The binder covered a surface of short helices and cysteine-bearing loops on its target, a 4Fe-4S dicluster domain-containing protein from Campylobacterales. It was a helical minibinder of 93 residues.

Target: MKRKQGFLFDYNFCIGCKACEISCQVYHNQDPDINWRHVDGLMIHEDGIEKEIFITHSCHHCDEPACMDVCPVGAYIKLENGVVQPLHDKCIGCGYCLMACPYGSITKGKDGKAQKCNLCAEKLERGEEPACVAGCPCGVLKLVDSNVSDSAGMQKEMPGFKHFFTKPNIRFYPRMKRNEFIH

Starting binder: YKKLDEAERDFFISYFAFRNKGVDKKELIEILKKFNKKNDPDDIIKILRLGGLLYDLAVIKREIKSNGGKENKKLDRRLKKLEKRAEKYLKEI

Modelled complex:
């Protein structure tokens, strides 16, 4: 059974460079103001030291997608490979999905219709990596079946990210402690 | 070491300015769109990835120099890993 494609992210080594954001925008020929992928910085307090860490966000292609549940015209589909996406021709631009997504992963295009990450499905059909994965200089962002990630002991949460009722398919490496960076 | 054409140099200059907050993302994207006359975004993605890696190398090398040139096993291992990756990426462009 295939299906639970999700990003695996190693926030221990992300530098906040935004290459993943820009690769996504370039590949999908987005207007500069439209971002499907976002890199955010946040401050954490660890071992008495204040540190900046980064998280990269996109749609998490949830198992129980709130965006799909609230769509008044049934524009959303969830594909066999796990991709959740709106059908552009059916979308009426009401914005309910943007408000319902607990991660804020959906944006409006200039036509007022919903847009979001589609896992670069076209690239995947060609056996290629998503643009954001291909563009990451540090190799900290990967596309992996979330069941495999779960079996490998990867986490469902990191600082700044909660695993909500929608069951997102993103996973994270466990946090490495200061001494572990040496080892 | 590879010879960069004029457009590649302009991109790397703009990317370094973006990382140093001298150019915002919107400006960088507009430069990239003008650069991508062949409509092959995968080539631009490879250049972006290389640009990010080269910036990281520069930062690490500056960090090693500011530490008086003293070895730091963590920084040395990261530097060698990134240098190997840069050689791979340079072959792909």
């Amino acid at each position: 059974m295939k299906r639970k494609q999700g990003f695996l992210f190693d926030y221990n080594f992300c530098i906040g460079c935004k290459a993943c954001e820009i690769s996504c925008q370039v590949y999908h020929n987005q207007d500069p103001d439209i971002n499907w992928r976002h890199v955010d910085g946040l401050m954490i307090h660890e071992d008495g030291i204040e540190k900046e860490i980064f998280i990269t966000h996109s749609c998490h292609h949830c198992d129980e997608p709130a965006c799909m549940d609230v769509c008044p015209v049934g524009a959303y589909i969830k594909l066999e490979n796990g991709v959740v996406q709106p059908l552009h021709d059916k979308c009426i631009g009401c914005g309910y999905c943007l408000m319902a997504c607990p991660y804020g992963s959906i944006t409006k295009g200039k036509d007022g219709k919903a847009q979001k990450c589609n896992l670069c499905a076209e690239k995947l059909e060609r056996g290629e990596e998503p643009a954001c994965v291909a563009g990451c200089p540090c190799g900290v962002l990967k596309l992996v079946d979330s069941n495999v990630s779960d079996s490998a002991g990867m986490q469902k949460e990191m600082p700044g990210f909660k695993h909500f009722f929608t069951k997102p398919n993103i996973r994270f490496y466990p946090r490495m402690k200061r001494n572990e960076f040496i080892h | 070491y590879k010879k960069l054409d004029e457009a590649e140099r302009d991109f790397f200059i703009s990317y370094f300015a973006f990382r140093n907050k001298g150019v915002d993302k919107k400006e960088l994207i507009e430069i990239l769109k003008k650069f991508n006359k062949k409509n092959d975004p995968d080539d631009i993605i490879k250049i972006l990835r290389l640009g990010g890696l080269l910036y990281d190398l520069a930062v690490i090398k500056r960090e090693i120099k500011s530490n008086g040139g003293k070895e730091n096993k963590k920084l040395d291992r990261r530097l060698k890993k990134l240098e190997k990756r840069a050689e791979k990426y340079l072959k792909e462009i």

Structures and outcomes alike were computed rather than measured, with each effect judged from a predicted interface. Each step mutated the baseline, the best binder found up to then.

## Step 1

After mutating phenylalanine 18 to tryptophan, proline 41 to lysine, aspartate 56 to valine and glutamate 71 to glutamine, the binder was predicted to hold the target far more tightly than the starting design did. In helix 3, Val56 settled against the target's Ile15, Cys17 and Cys138, a largely nonpolar patch the aspartate had only grazed. Lys41 gave up proline's contact with target Val26 but hydrogen-bonded to the backbone of target Tyr27. Trp18 kept phenylalanine's partners, target Lys18 and Ile22, and Gln71 made no lasting contact. The binder's Tyr15 and Arg19 also gained hydrogen bonds to the target backbone. All four mutations were carried forward, with none credited individually.

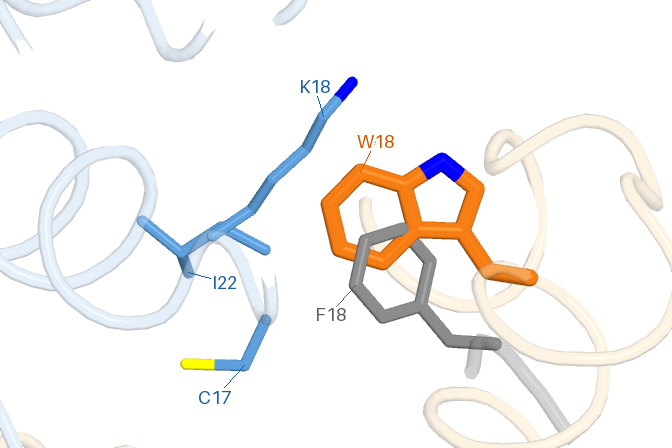
Phenylalanine 18 to tryptophan, with the old side chain in gray, the new in orange, and target Cys17, Lys18 and Ile22 in blue. In every panel, a dashed line is a polar contact in that particular model; some don't hold up in repeat predictions, and the text doesn't count them.

## Step 2

Mutating isoleucine 29 to leucine, leucine 53 to isoleucine, tyrosine 55 to valine and arginine 78 to isoleucine produced far weaker predicted binding. The original residues had touched the target's Pro32, Pro137, Cys17 and Phe13, respectively. The variant could not be placed reliably, and this step alone could not single out a cause.

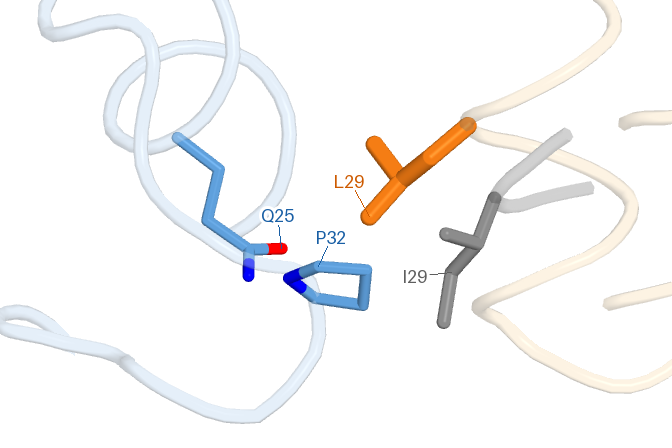
Isoleucine 29 to leucine, with target Gln25 and Pro32.

## Step 3

With tyrosine 15 changed to glutamine, glutamate 63 to arginine, isoleucine 64 to leucine and asparagine 67 to glutamate, predicted affinity fell sharply. No dependable complex emerged. Only Tyr15, in helix 1, had made steady contacts, hydrogen-bonding to the backbone of target Cys17 and Ala19, so its loss was the likeliest cause.

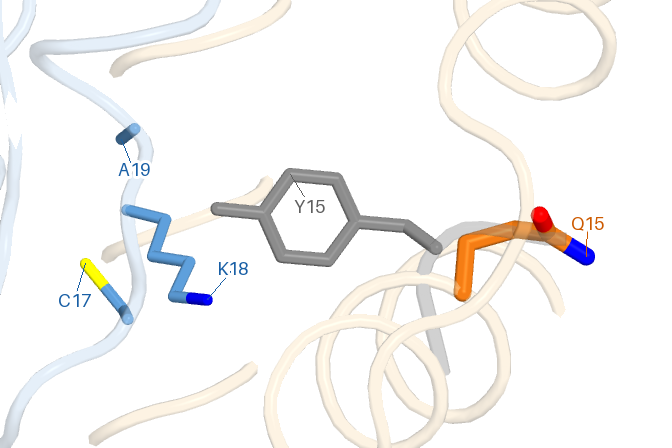
Tyrosine 15 to glutamine, with target Cys17, Lys18 and Ala19.

## Step 4

With tyrosine 15 to valine, lysine 25 to tyrosine, asparagine 36 to serine and glycine 52 to phenylalanine in place, the modelled binder engaged the target worse than the baseline did. The binder shifted position. Tyr25 hydrogen-bonded to the backbone of target Gln25 and Gln30, and Phe52 reached target Cys17, Ala19, Ile22 and Pro137. However, Val15 and Ser36 held no steady contact, Trp18 lost its partners, and Arg19 lost its bond to target Gly16. The new contacts apparently did not compensate for loosening helix 1.

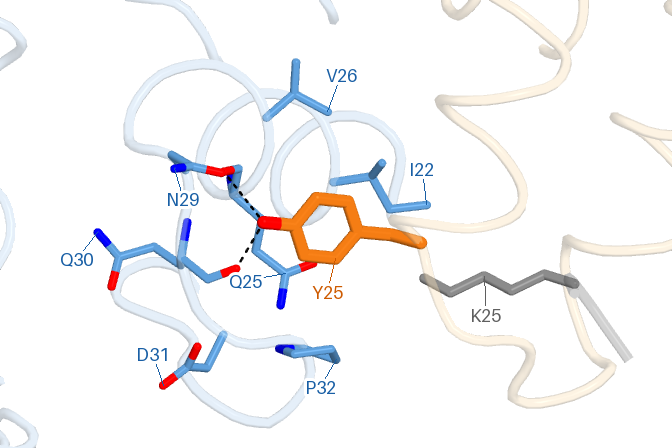
Lysine 25 to tyrosine, with the old binder laid onto the new pose, near target Gln25, Val26, Gln30 and Pro32.

## Step 5

After mutating leucine 53 to phenylalanine and leucine 75 to methionine, the binder's predicted hold was far looser than the baseline's. Leu53 had rested on target Pro137, and Leu75 on target Phe181 and Ile182. Both replacements were hydrophobic, so shape may have mattered, but the variant's placement was too uncertain to tell.

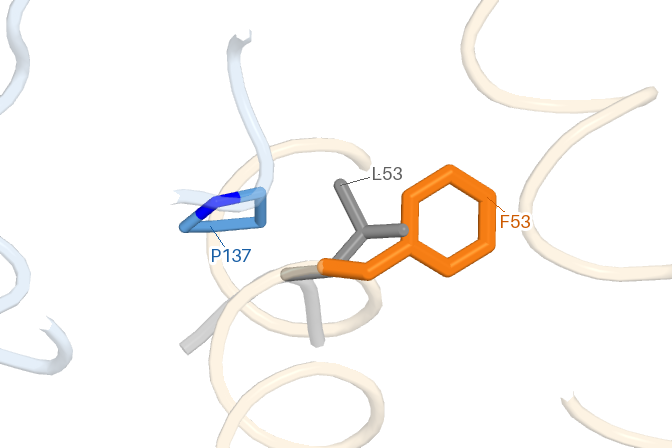
Leucine 53 to phenylalanine, with target Pro137.

## Step 6

Arginine 78 to isoleucine, on its own, produced far weaker predicted binding. Arg78, in helix 4, had lain against target Phe13, and a short, branched, uncharged replacement left no reliable pose. This mutation would have been enough to account for step 2.

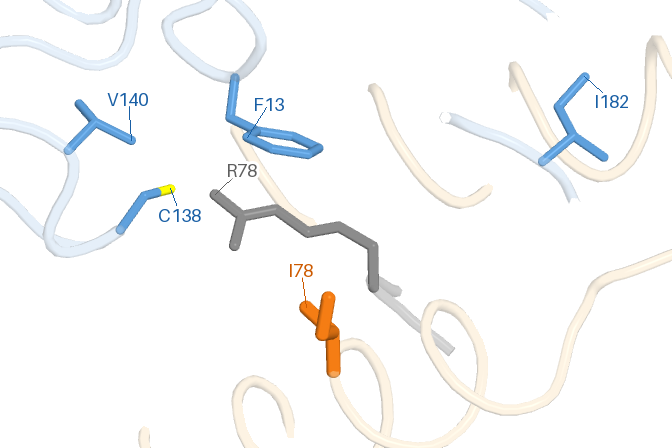
Arginine 78 to isoleucine, with target Phe13, Cys138, Val140 and Ile182.

## Step 7

When tyrosine 15 became aspartate and tryptophan 18 became leucine, computed affinity dropped steeply. No trustworthy pose was found. Aspartate probably could not reproduce tyrosine's bonds to the target backbone, and leucine offered less surface to target Lys18 and Ile22. Either could have been responsible.

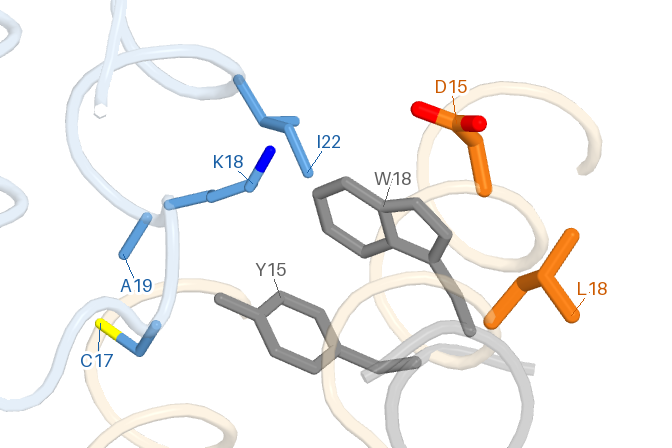
Tryptophan 18 to leucine and tyrosine 15 to aspartate, with target Cys17, Lys18, Ala19 and Ile22.

## Step 8

With isoleucine 45 to glutamine and glutamate 63 to histidine in place, predicted engagement was far worse than the baseline's. Ile45, in helix 3, had nestled among the target's Ser23, Tyr27, Ala131 and Ala134, whereas Glu63 had no regular partner. Putting a polar amide in that mostly nonpolar pocket plausibly explained why the complex became uncertain.

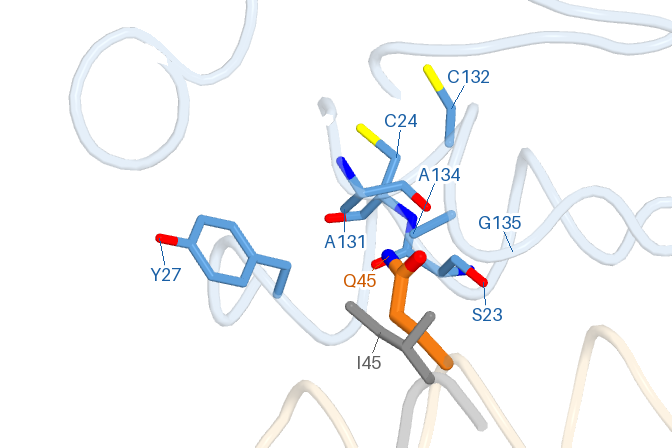
Isoleucine 45 to glutamine, with the variant laid onto the earlier pose, among target Ser23, Tyr27, Ala131 and Ala134.

## Step 9

After mutating arginine 78 to methionine, the binder was expected to hold on more loosely than the baseline. Met78 still touched target Phe13. The binder's Leu75 lost target Ile182, while its Arg19 gained a bond to the backbone of target Cys17. Methionine fared less badly than isoleucine, suggesting that a long, flexible chain helped and that arginine's charged tip added something more.

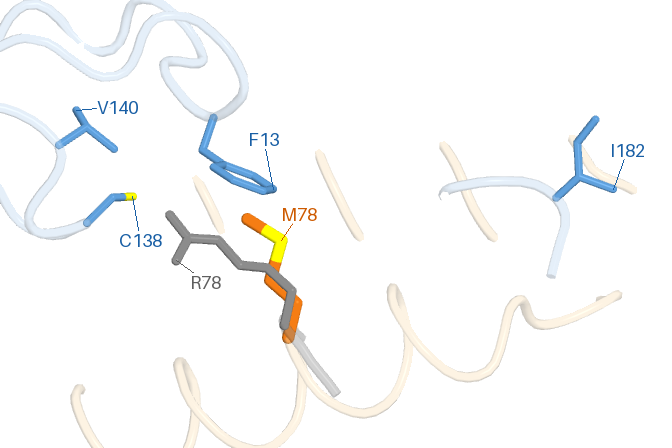
Arginine 78 to methionine, with target Phe13, Cys138, Val140 and Ile182.

## Step 10

Leucine 32 to tryptophan produced much weaker modelled binding. Leu32, in helix 2, had sat against target Val26. The variant had no convincing placement, perhaps because the large indole ring did not fit there.

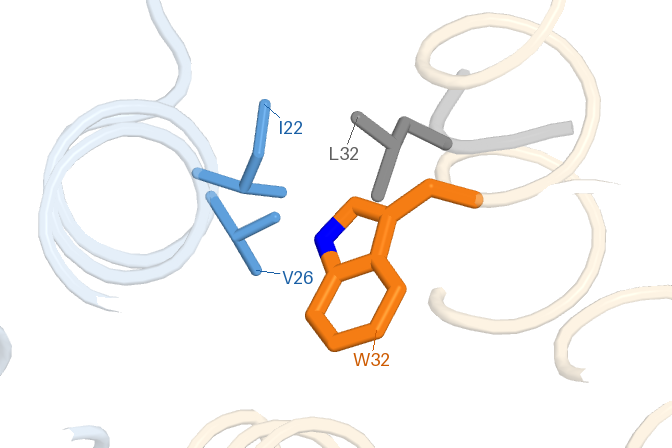
Leucine 32 to tryptophan, with target Ile22 and Val26.

## Step 11

With aspartate 42 changed to threonine, valine 56 to aspartate, isoleucine 64 to valine and leucine 82 to asparagine, predicted affinity fell a long way. The pose became unreliable. The mutations removed Asp42's salt bridge to target Lys123 and returned a charge to Val56's nonpolar patch, both plausible costs. Ile64 and Leu82 had no steady target contacts.

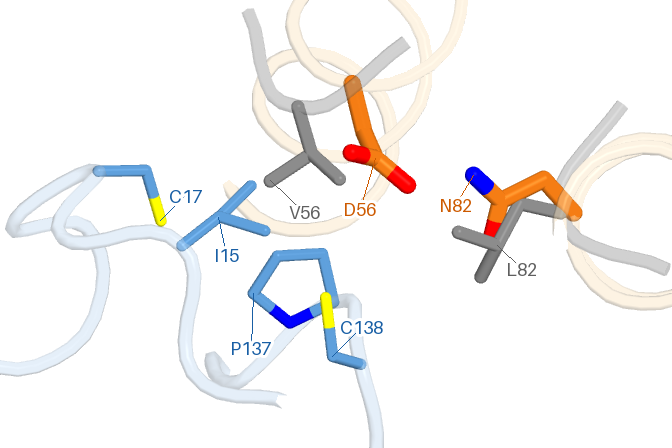
Valine 56 to aspartate and leucine 82 to asparagine, with target Ile15, Cys17, Pro137 and Cys138.

## Step 12

With lysine 74 to aspartate in place, the binder was predicted to engage the target better than the baseline did. Asp74, in helix 4, touched target Phe181, where the lysine had held no lasting contact. The binder's Arg19 and Leu75 changed as in step 9, which had the opposite outcome, so the contacts explained little. Negative charge may have suited the target's nearby tail, which is rich in basic residues. This variant became the baseline.

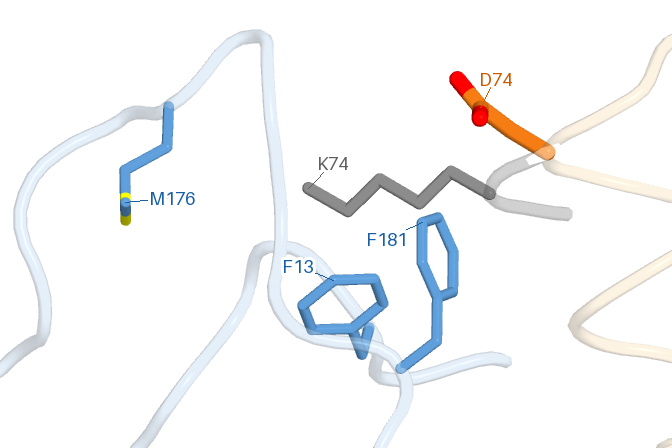
Lysine 74 to aspartate, with target Phe13, Met176 and Phe181.

## Step 13

After mutating isoleucine 45 to arginine and arginine 85 to leucine, the modelled hold was far looser than the baseline's. No credible complex formed. Arg45 brought bulk and charge to the pocket beside target Tyr27, and a leucine side chain could not replace Arg85's hydrogen bond to the backbone of target Pro137. The two effects were not separated.

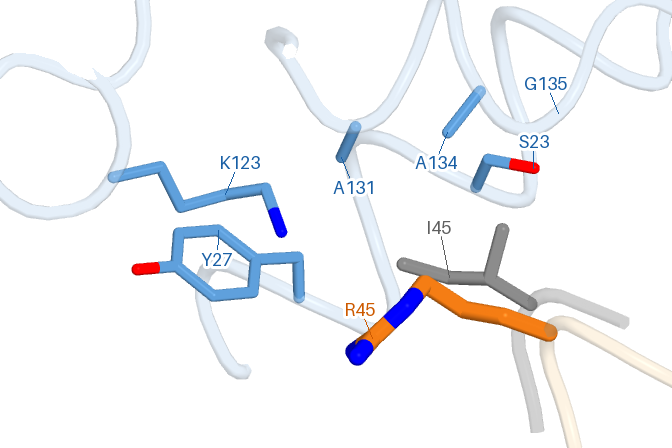
Isoleucine 45 to arginine, with target Ser23, Tyr27, Lys123, Ala131 and Ala134.

## Step 14

Mutating tyrosine 15 to asparagine, arginine 19 to serine, tyrosine 55 to lysine and arginine 77 to histidine produced far weaker predicted binding. Tyr15 and Arg19 had bonded to the backbone of target Gly16, Cys17 and Ala19 between them, and Tyr55 had leaned on target Cys17. Arg77 had only brushed target Phe181. Stripping so much from around Cys17 probably explained why no pose was dependable.

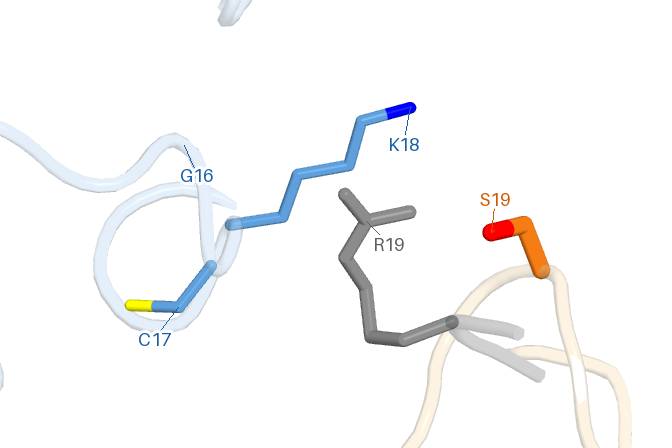
Arginine 19 to serine, with target Gly16, Cys17 and Lys18.

## Step 15

When isoleucine 29 became leucine and lysine 81 became arginine, predicted affinity climbed. Leu29, in helix 2, kept the contact with target Pro32 and added target Ile22. Arg81 rested against target His183, which lysine had scarcely reached. Both conservative mutations seemed to refine the fit, and they entered the baseline together. Leu29 had evidently been an unlikely culprit in step 2.

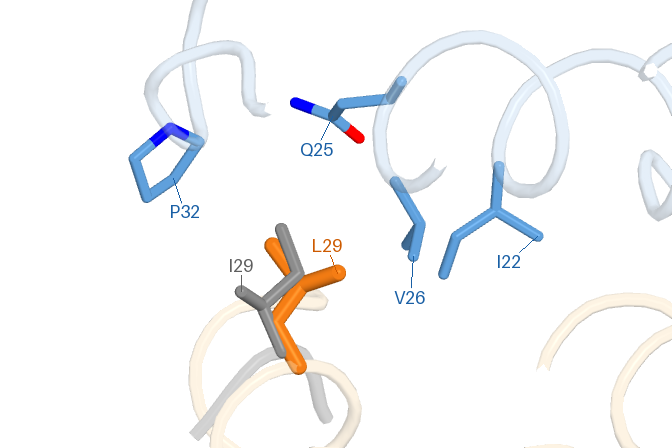
Isoleucine 29 to leucine, with target Ile22, Gln25, Val26 and Pro32.

## Step 16

With tyrosine 15 to phenylalanine and lysine 26 to arginine in place, computed engagement was far worse than the baseline's. Arg26 kept lysine's contact with target Pro32, but Phe15 lost both backbone hydrogen bonds and had no steady partner. The binder's Ile45, Val56 and Asp74 also lost contacts. The missing hydroxyl was the likelier cause, though it was not tested alone.

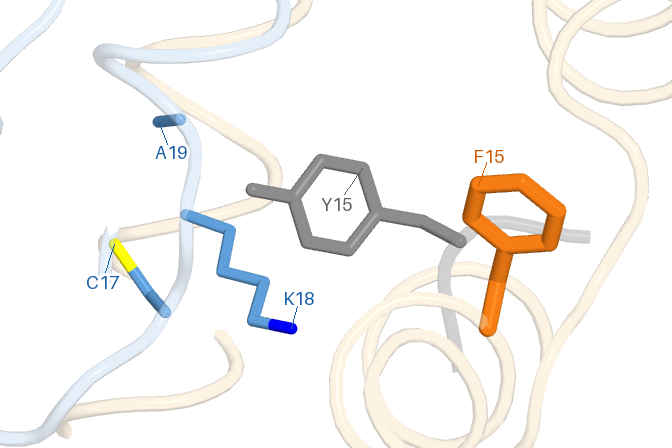
Tyrosine 15 to phenylalanine, with target Cys17, Lys18 and Ala19.

## What the target wanted

The best design came from step 15. It had a confidently modelled interface and was predicted to bind far better than the start, carrying Trp18, Leu29, Lys41, Val56, Gln71, Asp74 and Arg81.

Final binder: YKKLDEAERDFFISYFAWRNKGVDKKELLEILKKFNKKNDKDDIIKILRLGGLLYVLAVIKREIKSNGGKQNKDLDRRLKRLEKRAEKYLKEI

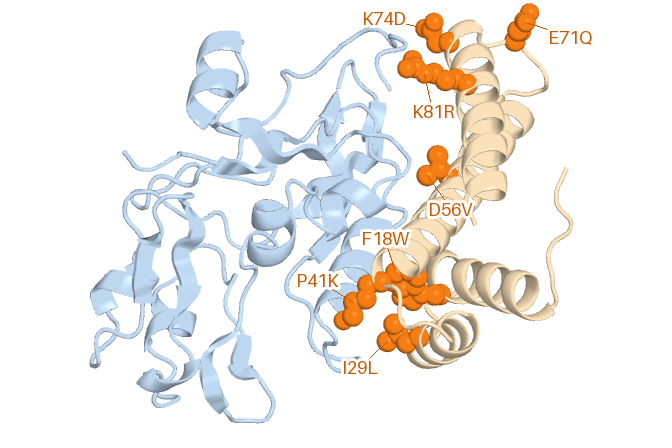
The final complex, with the target in pale blue, the binder in pale orange and side chains that differ from the start as orange spheres.

The predictions favored long hydrogen-bond donors facing exposed target backbone: the binder's Tyr15 and Arg19 at the stretch from Gly16 to Ala19, and its Arg85 at Pro137. Every variant lacking Tyr15 fared worse, although each carried other mutations.

They also favored well-fitted hydrophobic side chains, with Ile45 in the pocket by target Tyr27, Leu53 on target Pro137, Val56 on the patch around target Cys17, and Trp18, Leu29 and Leu48 around target Ile22. The binder's Asp42 supplied a salt bridge to target Lys123.

Single mutations gave the clearest guidance, favoring arginine at binder position 78, aspartate over lysine at 74, and leucine over tryptophan at 32. Combined mutations argued more tentatively against polar or charged side chains at 45 and 56, and against trading helix 1's hydrogen bonds for bulkier contacts elsewhere.